The target is an antitoxin from Bacillota, the ribbon-helix-helix domain protein of a toxin-antitoxin system.

Target sequence, possibly a single domain: MMEAIYTFNGKDITMNVCLQIRAVVNIIQEQLNLSFEDAMLEFYRSETYKTLQQTENALWAESPEFITDMFFAEREGREF

Starting nanobody, numbered sequentially along the chain: QVQLQESGGGLVQAGGSLRLSCAASGTISSKTRYGWYRQAPGKERELVAGISSRGRTNYADSVKSRFTISRDNAKNTVYLQMNSLKPEDTAVYYCAAFVYRGGLKVYWGQGTQVTVSS

This is the structural model for those sequences.
């Protein structure tokens, strides 16, 4: 039985969060022309990733495009 | 730079209804996300309901089907309709706004008391 890493309102949303991470990293990879591993490292360093892990704010329920836009706004020092 | 003002709290009998409002002002945008939280005496603050930038909602199990969060972007206002209130819903209710400016910033209102008598 897999232990829940991420929960929201008592529900196991680990799969939802993991799928979002993959989708976002794929977009970053394409836009920055990076290997998957390098795009993962860029995302994992970001405050956007830390925010995604704080499941109470429900960022995981936004689209991958919303989350990716947040990542690039952070990276570029822009307001989101 | 964001100010939130809650209103609509008060005393109500069990089974009754209240509608909370949260008016937001300052540096907000269509991408701002909101949530309602509550804190009862002696307990930790808990999420009640959230609403995404595109209007997608989420709820704590304890309030699901009884509470409805909504937003009016023209008025920069978020609402919490609370039906079928129970004594365990008694708490101070807080509005939160999630804003990104070089990182996540969370702004809180001062809170509005909701008291549900049996």
């Amino acid at each position: 039985m897999m232990e829940a890493i991420y929960t929201f309102n008592g529900k196991d949303i680990t799969m939802n969060v993991c799928l979002q991470i993959r989708a976002v990293v794929n977009i970053i990879q394409e836009q920055l022309n990076l290997s998957f591993e390098d795009a993962m490292l860029e995302f994992y360093r970001s405050e956007t990733y830390k925010t995604l892990q704080q499941t109470e704010n429900a960022l995981w329920a936004e689209s991958p495009e919303f989350i990716t836009d947040m990542f690039f706004a952070e990276r570029e020092g822009r307001e989101f | 730079q964001v100010q939130l003002q809650e209103s609509g709290g008060g005393l109500v009998q069990a089974g009754g209804s209240l509608r909370l409002s949260c008016a937001a002002s300052g540096t907000i945008s269509s991408k701002t996300r909101y949530g309602w939280y509550r804190q009862a005496p002696g307990k930790e603050r808990e999420l009640v309901a959230g609403i995404s930038s595109r209007g997608r909602t989420n709820y704590a199990d304890s309030v699901k089907s009884r509470f409805t969060i909504s937003r009016d972007n023209a008025k920069n206002t978020v609402y919490l309709q609370m039906n079928s209130l129970k004594p365990e819903d008694t708490a101070v209710y807080y509005c939160a706004a999630f804003v990104y400016r070089g990182g996540l910033k969370v702004y809180w209102g001062q809170g509005t008391q909701v008291t549900v008598s049996s």

All structures and binding effects described here are computed, and none is measured.

## Round 1: Arg33Tyr

Arg33Tyr is predicted to make the binder inferior to the starting design, which stays. In the binder's CDR1 loop, Arg33 hydrogen-bonds to the backbone of target Asn57 and lies against Glu62. The tyrosine variant cannot be placed on the target with confidence. A flexible, positive side chain probably suits this acidic patch better than a rigid, neutral ring.

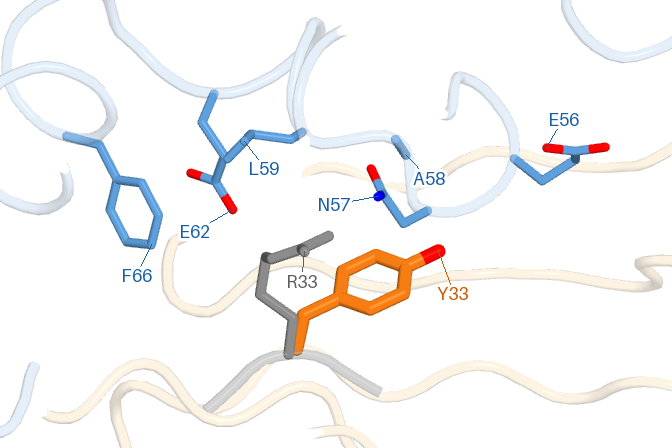
Arg33Tyr laid onto the earlier pose near target Asn57 and Glu62, with the old side chain gray, the new one orange and target residues blue. These views use one predicted model apiece and draw its polar contacts as dashes; only those that persist from model to model count as bonds in the text.

## Round 2: Tyr100Ile

The short version for Tyr100Ile: worse predicted binding, so it is dropped. Tyr100, in CDR3, rests against target Thr51, Met70 and Phe80 and shares a backbone hydrogen bond with Phe80. With isoleucine, no reliable pose emerges. Isoleucine is hydrophobic but shorter and branched, which suggests that this site needs the reach and flat face of a ring.

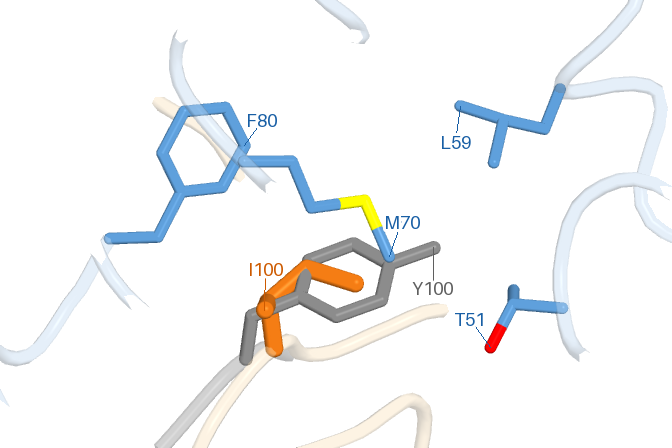
Tyr100Ile beside target Thr51, Met70 and Phe80.

## Round 3: Arg101Glu

With Arg101Glu, predicted binding goes down, and arginine stays. This CDR3 residue forms a salt bridge with target Glu79, whereas the variant has no dependable placement. Reversing the charge plausibly turns that attraction into repulsion.

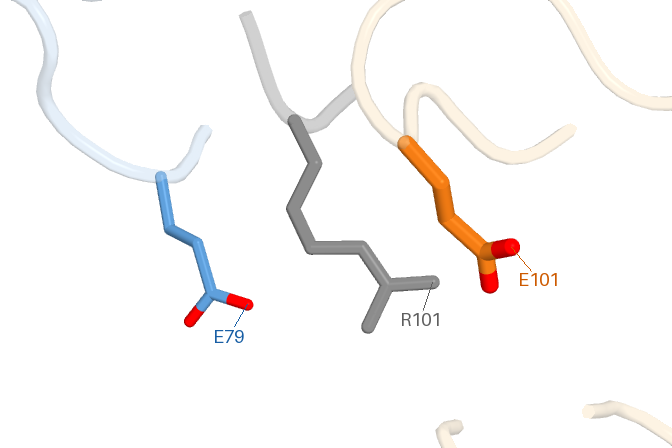
Arg101Glu beside target Glu79.

## Round 4: Ser52Leu/Ser53Asn

Versus the starting design, Ser52Leu/Ser53Asn is predicted to bind better, and both CDR2 edits carry forward. Ser52 only grazes target Glu62, while the larger Leu52 nestles against Ala61 and Glu62. Asn53 does what serine did, hydrogen-bonding through its backbone to Glu62 and touching Phe66. The added packing is a plausible explanation, but the edits arrive together, so neither can take the credit alone.

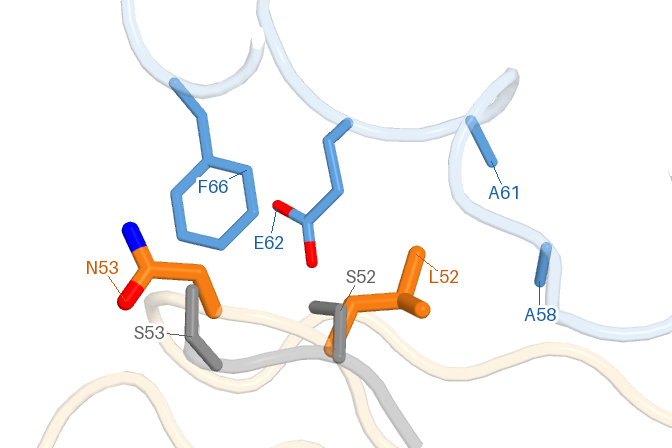
Ser52Leu/Ser53Asn beside target Ala61, Glu62 and Phe66.

## Round 5: Leu52Val/Tyr100Phe

In terms of predicted binding, Leu52Val/Tyr100Phe is far inferior to the best design so far, and the pair is discarded. Beforehand, Leu52 touches target Ala61 and Glu62, and Tyr100 touches Met70 and Phe80. Afterward, the pose is too uncertain to read. Valine shortens one side chain and phenylalanine removes a hydroxyl from the other, and this round alone cannot separate their effects.

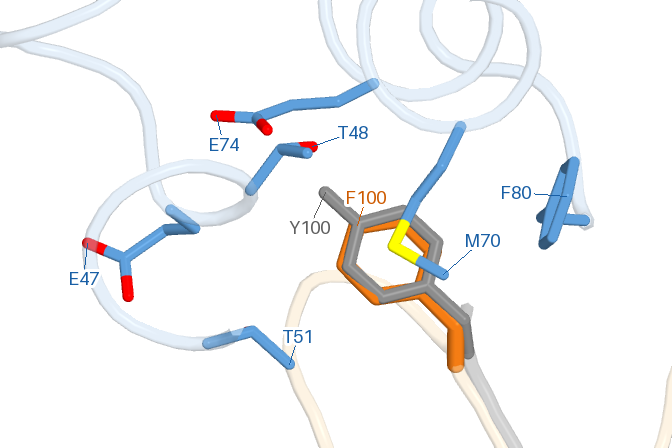
The Tyr100Phe edit of the pair, near target Glu47, Thr48, Met70 and Phe80.

## Round 6: Leu104Pro

In brief, Leu104Pro is expected to weaken binding and is not kept. In CDR3, Leu104 touches target Thr51; proline retains that contact and adds Glu47. Meanwhile, binder Arg33 gains contact with Leu59 but loses its salt bridge to Glu62 and a hydrogen bond to the Ala58 backbone. These trades do not clearly explain the result, though proline's rigid backbone may constrain the loop unfavorably.

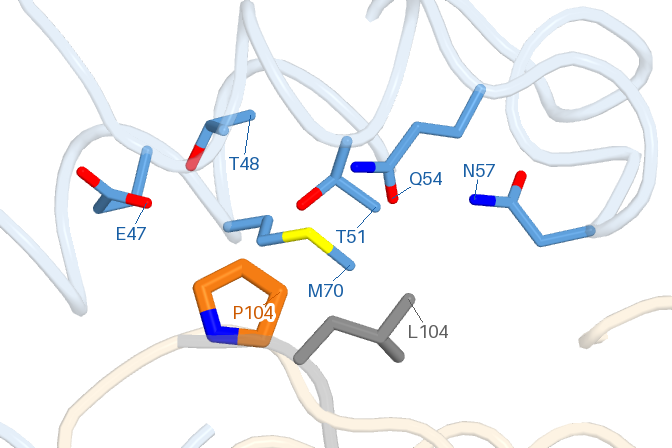
Leu104Pro near target Glu47 and Thr51.

## Round 7: Leu52Arg

Predicted binding falls sharply with Leu52Arg, so leucine remains. The packing against target Ala61 and Glu62 gives way to an unresolved pose. A nearby glutamate does not guarantee a useful salt bridge: arginine may simply be too long and polar for this spot.

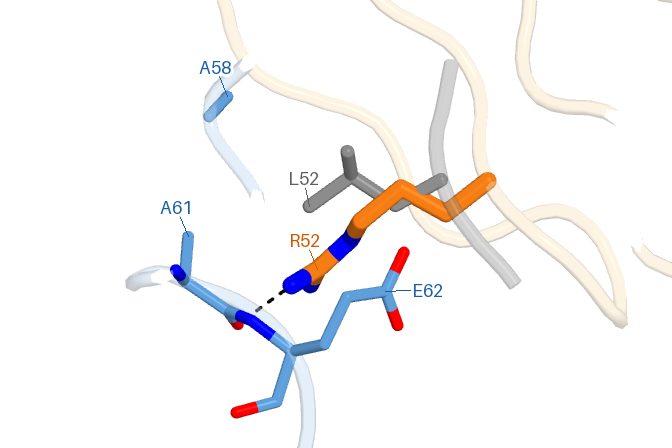
Leu52Arg beside target Ala58, Ala61 and Glu62.

## Round 8: Lys31Ile

Against the best design so far, Lys31Ile is expected to bind much worse and is set aside. Lys31, in CDR1, lies along target Phe66 and Phe80, and the isoleucine variant finds no convincing placement. Aromatic neighbors might seem to invite a hydrophobic residue. Lysine, however, offers both a long carbon chain for the rings and a positive tip for an acidic target, and losing either could matter.

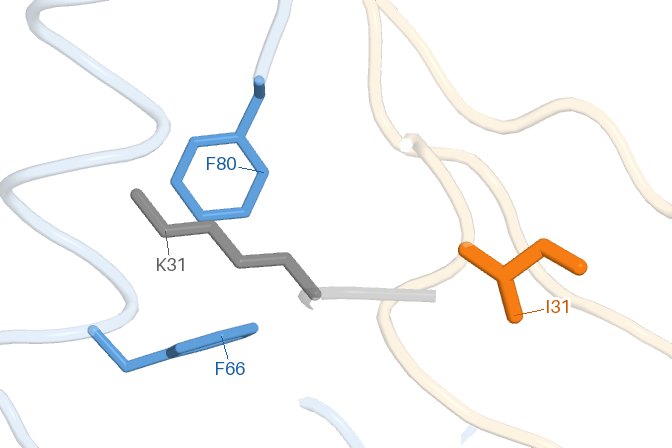
Lys31Ile laid onto the earlier pose beside target Phe66 and Phe80.

## Round 9: Arg101Lys

Arg101Lys is predicted to leave the binder on par with the best design so far, which keeps its arginine. Lysine preserves the salt bridge to target Glu79 and also rests against that residue. Together with round 3, this suggests that positive charge matters more here than which side chain supplies it.

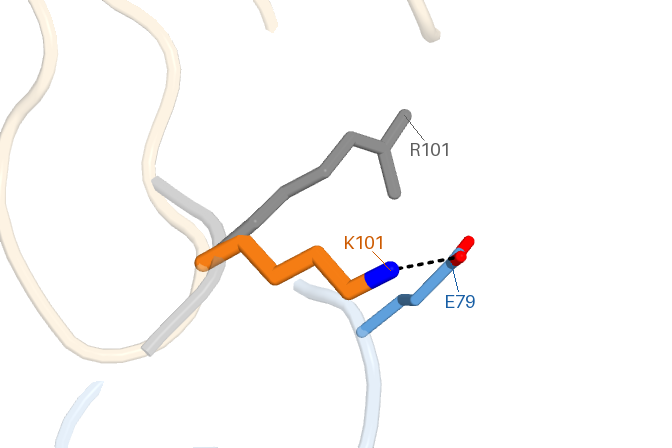
Arg101Lys beside target Glu79.

## Round 10: Tyr100Phe

The short version for Tyr100Phe alone: much better predicted binding, and it carries forward. Where tyrosine touches target Met70 and Phe80, phenylalanine sits among Glu47, Thr48, Met70 and Glu74. Without the hydroxyl, which is costly to bury unpaired, the ring may settle more easily between these helical residues.

Elsewhere, binder Lys31 gains a salt bridge to Asp69, and the Tyr59 backbone gains a hydrogen bond to Asn9. Arg33 makes the same trade as in round 6, so that trade probably decides neither outcome. This result also points to Leu52Val as the liability in round 5, at least alongside Phe100.

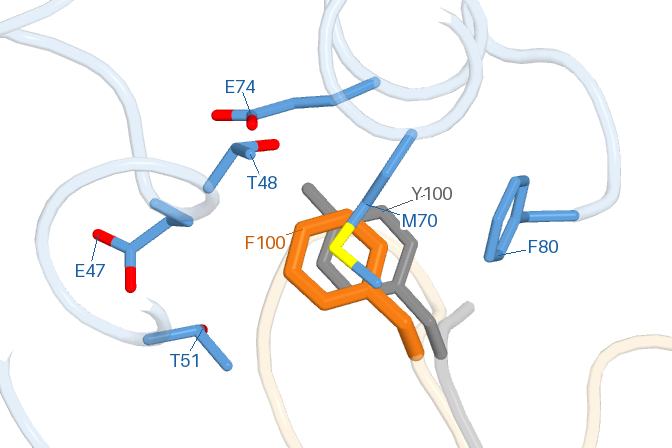
Tyr100Phe among target Glu47, Thr48, Met70 and Glu74.

## Round 11: Arg56Ala

With Arg56Ala, predicted binding stays about where it is, and the edit is not adopted. Arg56, in CDR2, hydrogen-bonds to the backbone of target Ala61, while alanine makes no lasting contact. The bond appears dispensable, perhaps because water can satisfy the same groups.

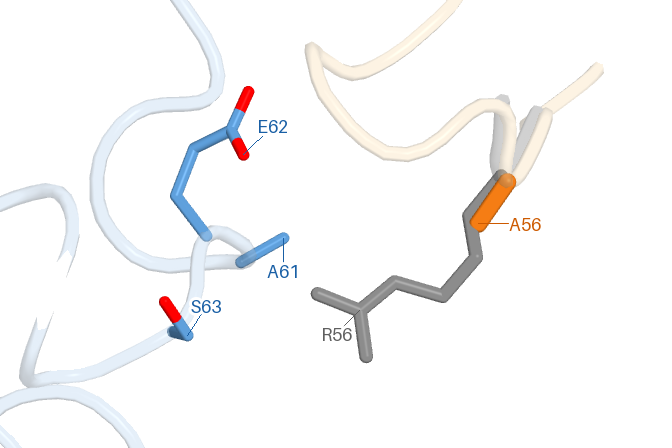
Arg56Ala near target Ala61, Glu62 and Ser63.

## Round 12: Phe98Tyr

Compared with the best design so far, Phe98Tyr is predicted to bind about equally well, so phenylalanine stays. Either ring at this CDR3 position leans on target Asn57, and binder Leu52 picks up contact with Ala58 in the variant. Unlike position 100, this site seems indifferent to a hydroxyl.

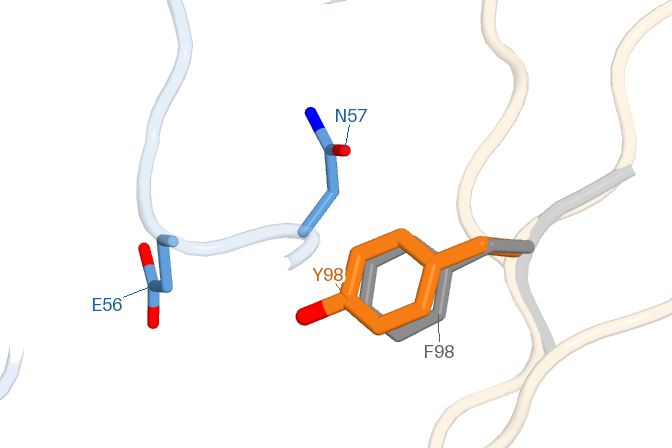
Phe98Tyr beside target Glu56 and Asn57.

## Round 13: Asn53Gly

Asn53Gly is expected to make a far poorer binder than the best design so far and is dropped. Asn53 touches target Phe66 and bonds through its backbone to Glu62; with glycine, the complex cannot be modelled reliably. Serine makes the same contacts as asparagine, so the likely problem is having no side chain at all, which removes packing and may loosen CDR2.

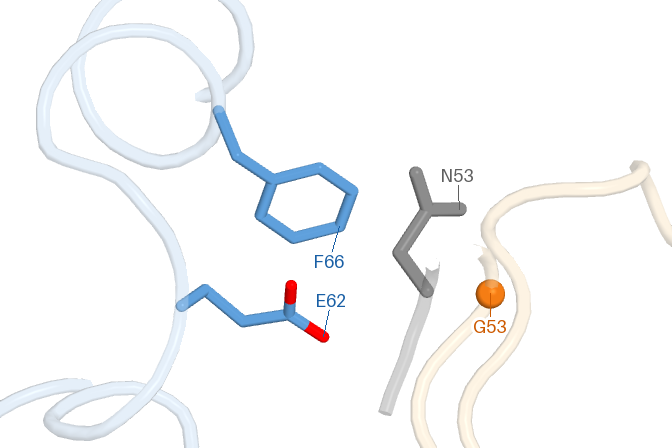
Asn53Gly laid onto the earlier pose beside target Glu62 and Phe66.

## Round 14: Asn58Leu

In short, Asn58Leu is predicted to improve binding, and it is kept. Both residues at this CDR2 position contact target Phe8, but leucine offers the ring a nonpolar partner, probably a better match than an amide. The binder's framework contacts shift too. Tyr37 now touches target Glu56, Arg45 forms a salt bridge with it, and the backbone hydrogen bond to Asn9 passes from Tyr59 to Leu47.

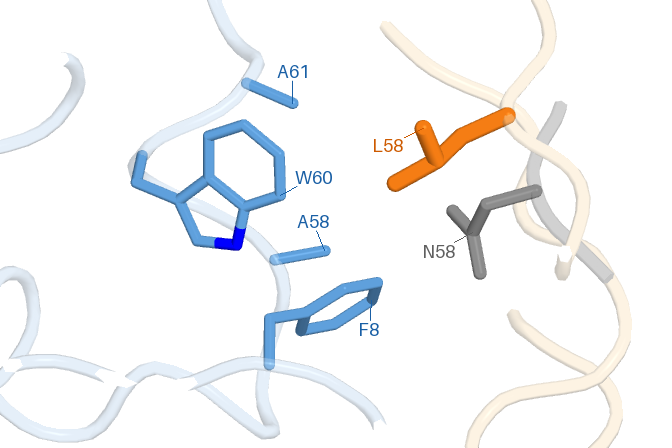
Asn58Leu near target Phe8, Trp60 and Ala61.

## Round 15: Val106Ser

Predicted binding goes up with Val106Ser, which joins the design. Neither residue at this CDR3 position holds a steady contact with the target, so local contacts do not explain the gain. Binder Arg33 adds a hydrogen bond to target Asn57, and framework Trp108 comes to rest against Glu56. An indirect effect on loop shape is possible.

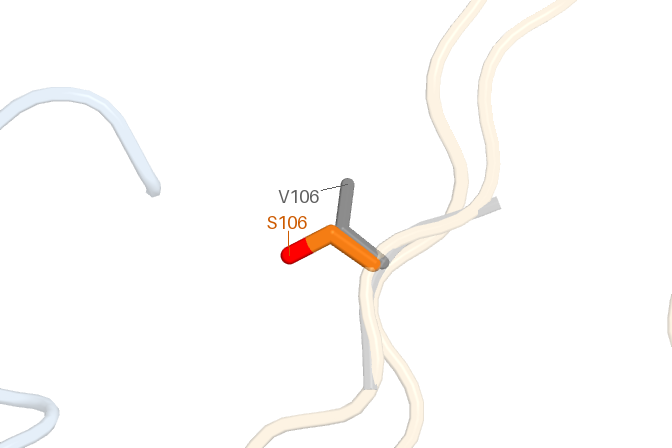
Val106Ser, with no target residue close enough to draw.

## Round 16: Phe100Tyr

Versus the best design so far, Phe100Tyr is expected to bind worse, so phenylalanine remains. Phe100 contacts target Glu47, Thr48, Met70, Glu74 and Phe80. Tyrosine keeps Met70 and Phe80 but exchanges the others for Thr51, and binder Arg33 loses its newly gained hydrogen bond to Asn57. As in round 10, the hydroxyl seems to keep the ring from its better seat.

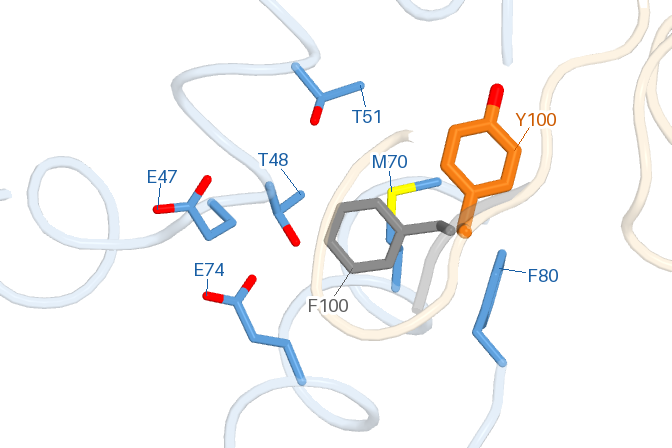
Phe100Tyr among target Glu47, Thr48, Thr51, Met70, Glu74 and Phe80.

## The resulting design

The best design overall comes from round 15 and carries Ser52Leu/Ser53Asn/Asn58Leu/Tyr100Phe/Val106Ser. It is predicted to bind far better than the start, with a confidently modelled interface.

Final sequence: QVQLQESGGGLVQAGGSLRLSCAASGTISSKTRYGWYRQAPGKERELVAGILNRGRTLYADSVKSRFTISRDNAKNTVYLQMNSLKPEDTAVYYCAAFVFRGGLKSYWGQGTQVTVSS

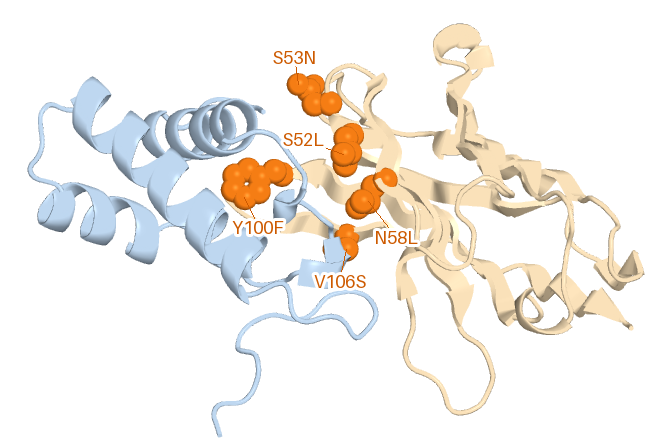
The final complex, with the target pale blue, the binder pale orange and side chains that differ from the start as orange spheres.

## What the predictions favor

For packing, the predictions favor phenylalanine at binder position 100, seated among target Glu47, Thr48, Met70, Glu74 and Phe80. They also favor Leu52 against Ala61 and Glu62, Leu58 against Phe8, and a small polar side chain such as Asn53 beside Phe66. Leu104 covers Thr51, and serine is preferred to valine at 106, apparently indirectly.

This acidic target also seems to want long, positive side chains on the binder: Lys31 by Phe80, Arg33 by Asn57 and Glu62, and arginine or lysine at 101. Binder Tyr37, Arg45 and Trp108 surround target Glu56, and binder Asp61 pairs with Lys11, though no edit tests these framework positions. Position 56 tolerates alanine, and 98 accepts phenylalanine or tyrosine.

The predictions argue against isoleucine at 31, tyrosine at 33, arginine and probably valine at 52, glycine at 53, isoleucine or tyrosine at 100, glutamate at 101 and proline at 104.